# Antibody recognition of 4-hydroxy-4-methyl-2-oxoglutarate aldolase

The target was 4-hydroxy-4-methyl-2-oxoglutarate aldolase from a Gammaproteobacteria bacterium.

Target sequence: MIKRFSTPDISDKYSDSLAINIQFRSYGKKDYFCGQVKTVQCPNDNSKVKEILSQDGSGKVLLVDGNGSSKVALLGDMIAKQAIENSWEGVIINGCVRDVEILKDLPLGIFAIGSCPVRSKKENKGTLGQPVEIGSILVDEGFWVYADESGVLVSKTKLETS

Starting Fv, with heavy (HC) and light (LC) chains each numbered sequentially: VH: QVQLQQSGPELVRPGVSVKISCKGSGYTFTDFAIHWVKQSHAKSLEWIGVFLIEINFANYNQKFKGRATMTVDKSSSTAYMELARLTSEDSAIYYCARGKKKGPKRRALDYWGQGTSVTVSS VL: DIVLTQSPASLAVSLGQRATISCRASESLLYDGKNRLNWFQQKPGQPPKLLISAASNLESGVPARFIGSGSGTDFSLNIHPVEEDDTAMYFCQQTYKKPLTFGGGTKLEIK

All structures and binding changes described here were computed predictions, not measurements.

## 1. HC P104G

HC P104, in CDR-H3, had no lasting contact with the target. Its substitution was computed to be neutral. Glycine made no contact either, suggesting that the proline ring mattered little. The starting design remained the reference, the best design so far.

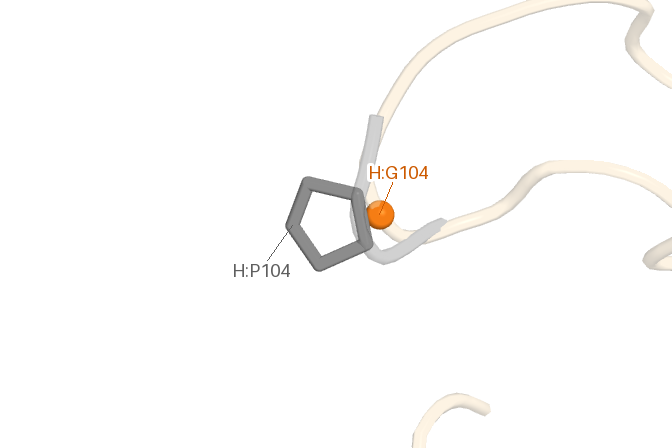
HC P104G, with no target residue close enough to draw; close-ups show old side chains in gray, new ones in orange and target residues in blue. In every panel, a dashed line is a polar contact in that particular model; the text goes by what most predictions agree on, which may be fewer bonds.

## 2. HC E54T, HC F57V, LC R36H and LC K98R

In CDR-H2, HC E54 touched target P107 and HC F57 lay against target M78, K81 and E85. LC R36 and LC K98 formed salt bridges with target D56 and E85, respectively. The combination was computed to be strongly unfavorable. No reliable binding arrangement emerged, though losing an aromatic surface and a charge pair together was a plausible cause.

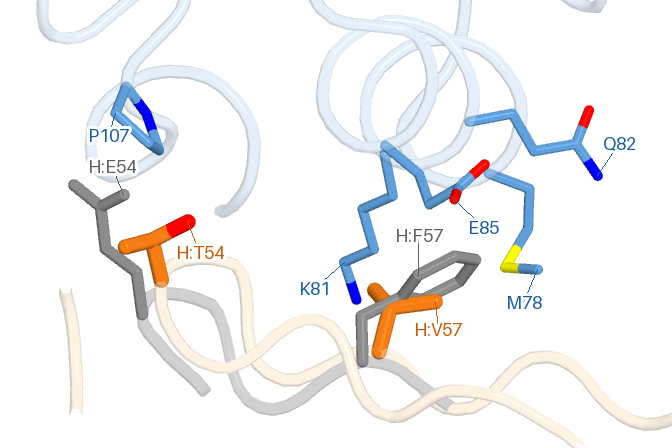
HC F57V and HC E54T superimposed on the reference pose, beside target M78, K81, Q82, E85 and P107.

## 3. HC L52F

HC L52, in CDR-H2, rested against target I84 and E85. Enlarging it was computed to make little difference. Phenylalanine kept the E85 contact but lost I84, so the extra bulk apparently offered no better fit.

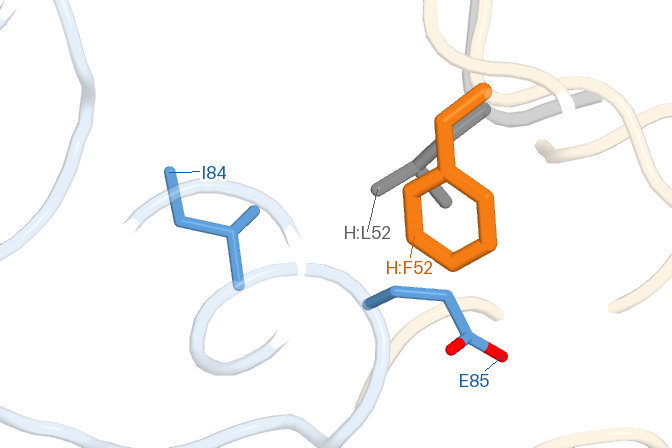
HC L52F with target I84 and E85.

## 4. HC K102I

HC K102, in CDR-H3, grazed target S58 and S87. This mutant was also computed to be neutral. Isoleucine only brushed S87, whose backbone hydrogen-bond partner switched from HC K101 to HC G103. The lysine's charge seemed dispensable.

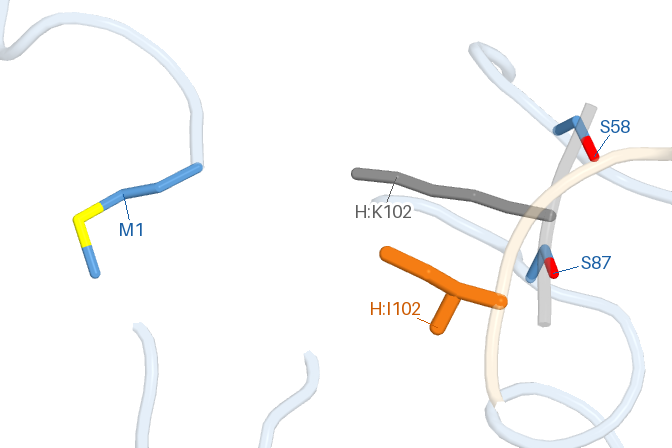
HC K102I with target M1, S58 and S87.

## 5. HC R106E, LC Y31H, LC D32H and LC K98V

HC R106, in CDR-H3, bridged target D56 and E85 and touched N86. LC Y31 hydrogen-bonded to the target D56 backbone, while LC D32 and LC K98 paired with target K60 and E85, respectively. Together, the substitutions were computed to be highly unfavorable, and the complex could not be modelled with confidence. Removing salt bridges while placing glutamate near target carboxylates probably spoiled the charge match.

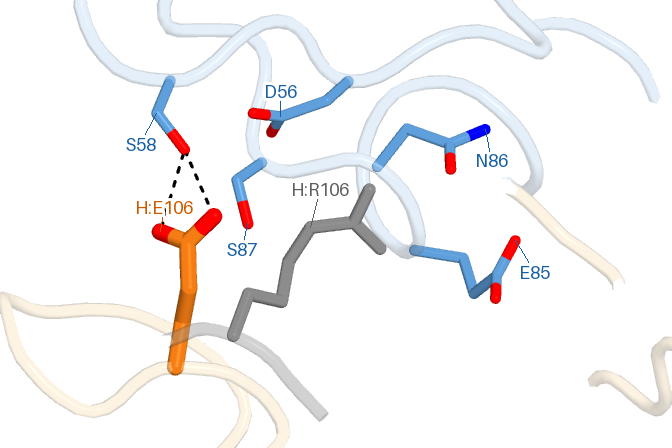
HC R106E with target D56, S58, E85, N86 and S87.

## 6. HC R106N, LC Y31L, LC D32E and LC R36T

HC R106, LC Y31 and LC R36 converged on target D56, and LC D32 paired with target K60. The computed effect was unfavorable. The antibody moved, with HC N106 and LC T36 disengaged. LC L31 still touched D56 without the hydrogen bond, and LC E32 kept the K60 bridge. Stripping D56 of its polar partners was the likely cost.

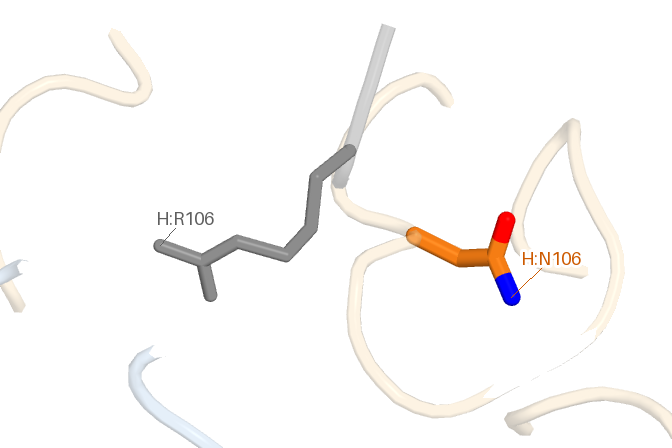
HC R106N, with no target residue near enough to draw.

## 7. HC E54S

HC E54 leaned on target P107. Shortening it to serine was computed to be neutral. The contact disappeared, which suggested that it had contributed little.

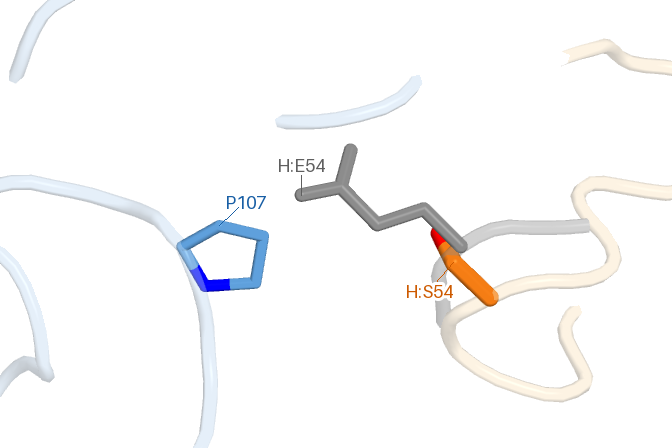
HC E54S with target P107.

## 8. HC R106L

HC R106 formed salt bridges with target D56 and E85 and hydrogen-bonded to the E85 backbone. Leucine was computed to be favorable here, and the mutant became the reference. HC L106 nestled against target D56, N86 and S87, while LC K98 gained a hydrogen bond to N86. Both acids retained other cationic partners, so close packing may have outweighed redundant salt bridges.

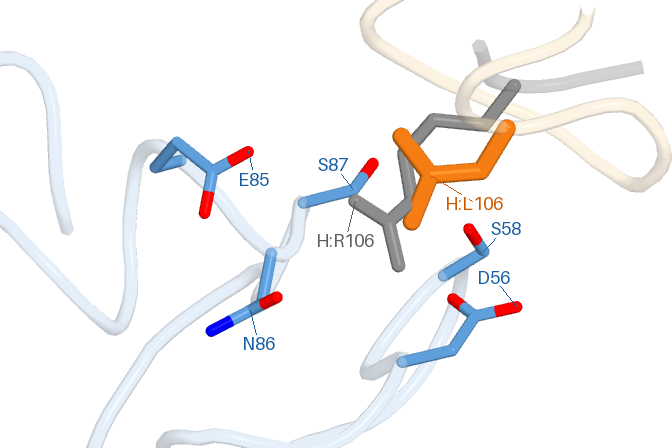
HC R106L with target D56, S58, E85, N86 and S87.

## 9. HC L52N, HC I55V, LC R36K and LC K98S

HC L52 and HC I55 covered target I84 and its surroundings. LC R36 paired with target D56, and LC K98 engaged target E85 and N86. This set was computed to be unfavorable. In an altered pose, HC N52 and HC V55 only skimmed I84, LC K36 lost the D56 bridge, and LC S98 offered E85 an uncharged hydrogen bond. Thinner hydrophobic packing and lost charge pairs could both have contributed.

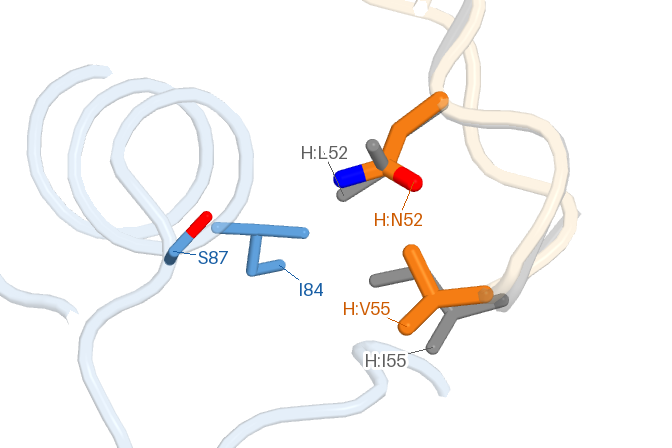
HC I55V and HC L52N with target I84 and S87.

## 10. HC V50A, HC F57G, LC Y31D and LC D32Y

HC V50 touched target E85, and HC F57 lay along target K81, Q82 and E85. In CDR-L1, LC Y31 engaged target Q55 and D56, and LC D32 paired with target K60. The mutant was computed to be severely unfavorable, and its placement was uncertain. Losing both aromatic contacts and introducing a carboxylate near D56 may have undermined both chains' hold.

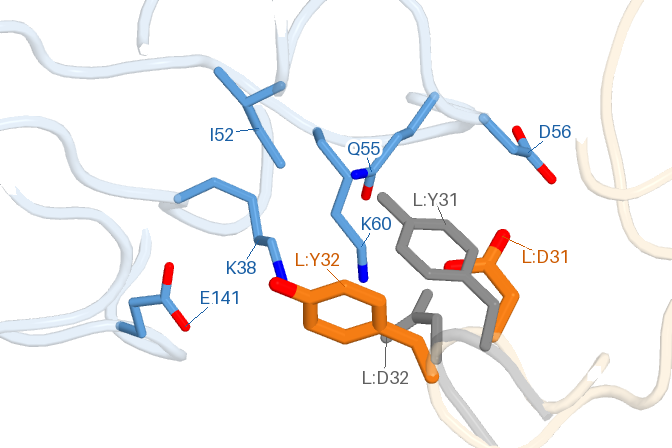
LC Y31D and LC D32Y superimposed on the reference pose, near target K38, I52, Q55, D56, K60 and E141.

## 11. LC R36Y

LC R36, in CDR-L1, lay against target D56 in a salt bridge. Tyrosine was computed to be favorable and was carried forward. It preserved the packing and hydrogen-bonded to D56, while LC D32 gained a bridge to target K38. HC L106 and HC R107 lost their hold on the target. A rigid ring bearing a donor apparently suited D56 better than a flexible cation.

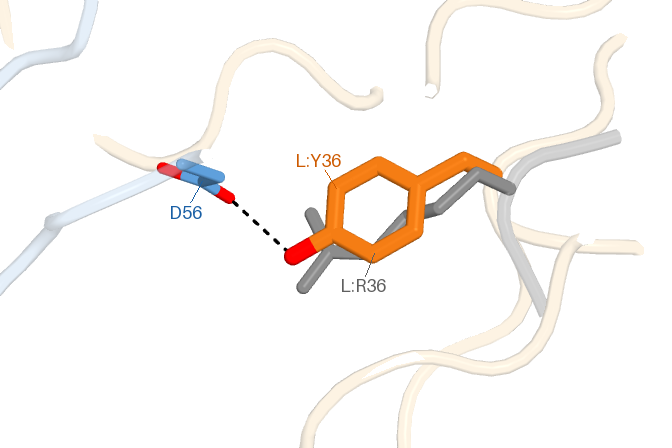
LC R36Y with target D56.

## 12. HC V50I, HC I55R, HC N59V and HC K102H

HC I55 contacted target K81, I84, L106 and P107, and HC N59 hydrogen-bonded to target E85. HC V50 and HC K102 grazed target E85 and S87, respectively. Replacing all four was computed to be unfavorable. HC R55 reached the backbones of target W88 and P107 but left I84, and HC V59 could only rest against E85. HC I50 disengaged, and HC H102 stayed peripheral. The new hydrogen bonds probably failed to repay the lost hydrophobic fit.

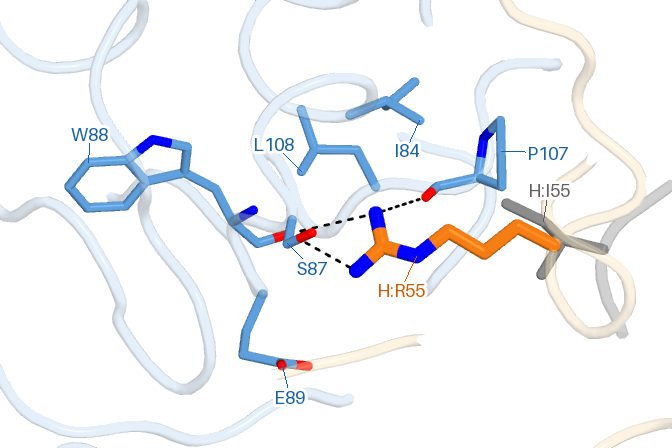
HC I55R with target I84, S87, W88, E89, P107 and L108.

## 13. HC K101R

HC K101, in CDR-H3, lightly touched target I84 and S87. The exchange was computed to leave binding essentially unchanged, and it was not kept. Arginine hydrogen-bonded to S87 through its backbone, an interaction requiring no particular side chain.

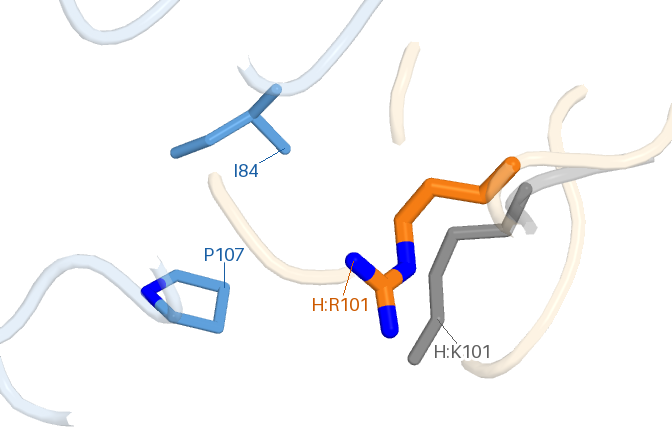
HC K101R with target I84 and P107.

## 14. HC K101R, HC L106R, HC R107G and LC Y96N

HC K101 remained marginal, and HC L106 and HC R107 lacked persistent target contacts. LC Y96, in CDR-L3, brushed target Q55. The combination was computed to be favorable and became the reference.

HC R101 now also hydrogen-bonded to the target I84 backbone. The restored HC R106 lay against target D56 and hydrogen-bonded to N86 and the S54 backbone, without its original salt bridges. LC N96 hydrogen-bonded to Q55, while HC G107 made no contact. Glycine may have let CDR-H3 settle differently, but no single substitution could be credited.

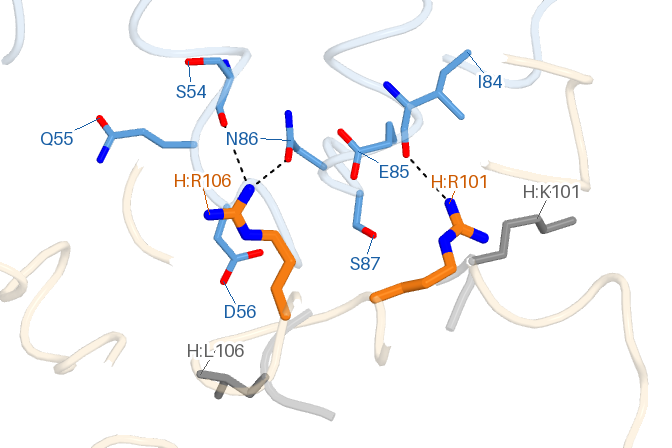
HC L106R and HC K101R with target S54, Q55, D56, I84, E85, N86 and S87.

## 15. HC G103L

The backbone of HC G103, in CDR-H3, hydrogen-bonded to target D56. Adding a leucine side chain was computed to be unfavorable. HC L103 touched target S58, but the D56 bond was lost, as was the bond from LC N96 to target Q55. The loop probably needed glycine's small size or flexibility.

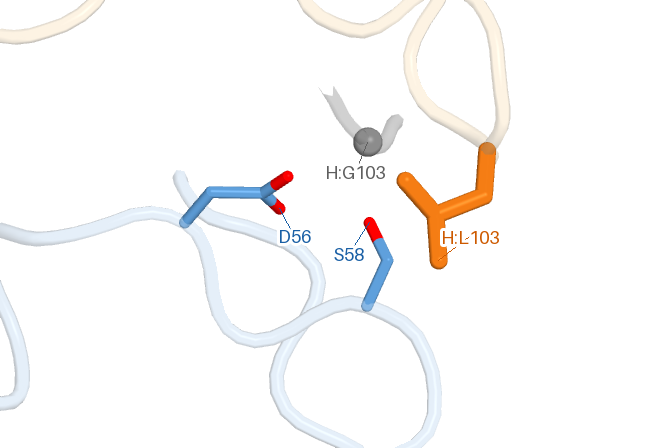
HC G103L with target D56 and S58.

## The final design and the target's preferences

Mutant 14 was the best overall, differing from the start by HC K101R, HC R107G, LC R36Y and LC Y96N. Its interface was confidently modelled, and its predicted binding was far better than the starting design's.

Final sequence: VH: QVQLQQSGPELVRPGVSVKISCKGSGYTFTDFAIHWVKQSHAKSLEWIGVFLIEINFANYNQKFKGRATMTVDKSSSTAYMELARLTSEDSAIYYCARGKRKGPKRGALDYWGQGTSVTVSS VL: DIVLTQSPASLAVSLGQRATISCRASESLLYDGKNYLNWFQQKPGQPPKLLISAASNLESGVPARFIGSGSGTDFSLNIHPVEEDDTAMYFCQQTNKKPLTFGGGTKLEIK

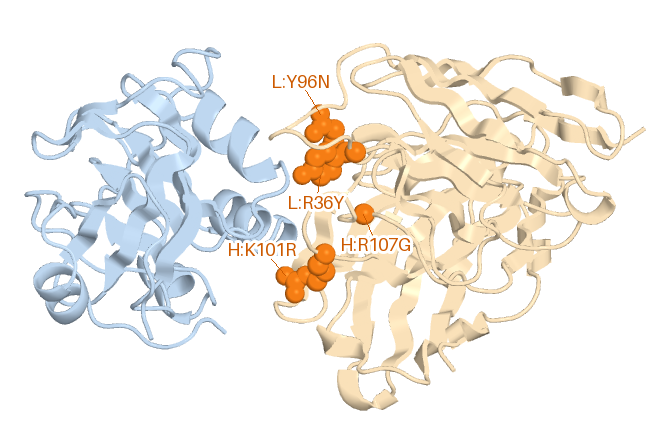
The final complex, with the target pale blue, the antibody pale orange and side chains differing from the start as orange spheres.

On the target helix spanning K81 to E85, the predictions favored hydrophobic cover from HC V50, L52, I55 and F57, with a cation at LC 98 facing E85. Around target Q55 and D56, they favored aromatic packing from LC Y31 and Y36, hydrogen bonds from LC Y36 and N96, and glycine at HC 103. An acid at LC 32 complemented target K38 and K60. HC 106 depended on context: leucine was preferred initially, but the best design used arginine alongside HC R101 and G107. HC 54, 102 and 104 tolerated the single substitutions tried.

The predictions argued against bulk at HC 103. Less certainly, since these changes came in combinations, they disfavored shrinking the CDR-H2 hydrophobes or making them polar, placing acids near target D56, and removing several of its polar partners at once.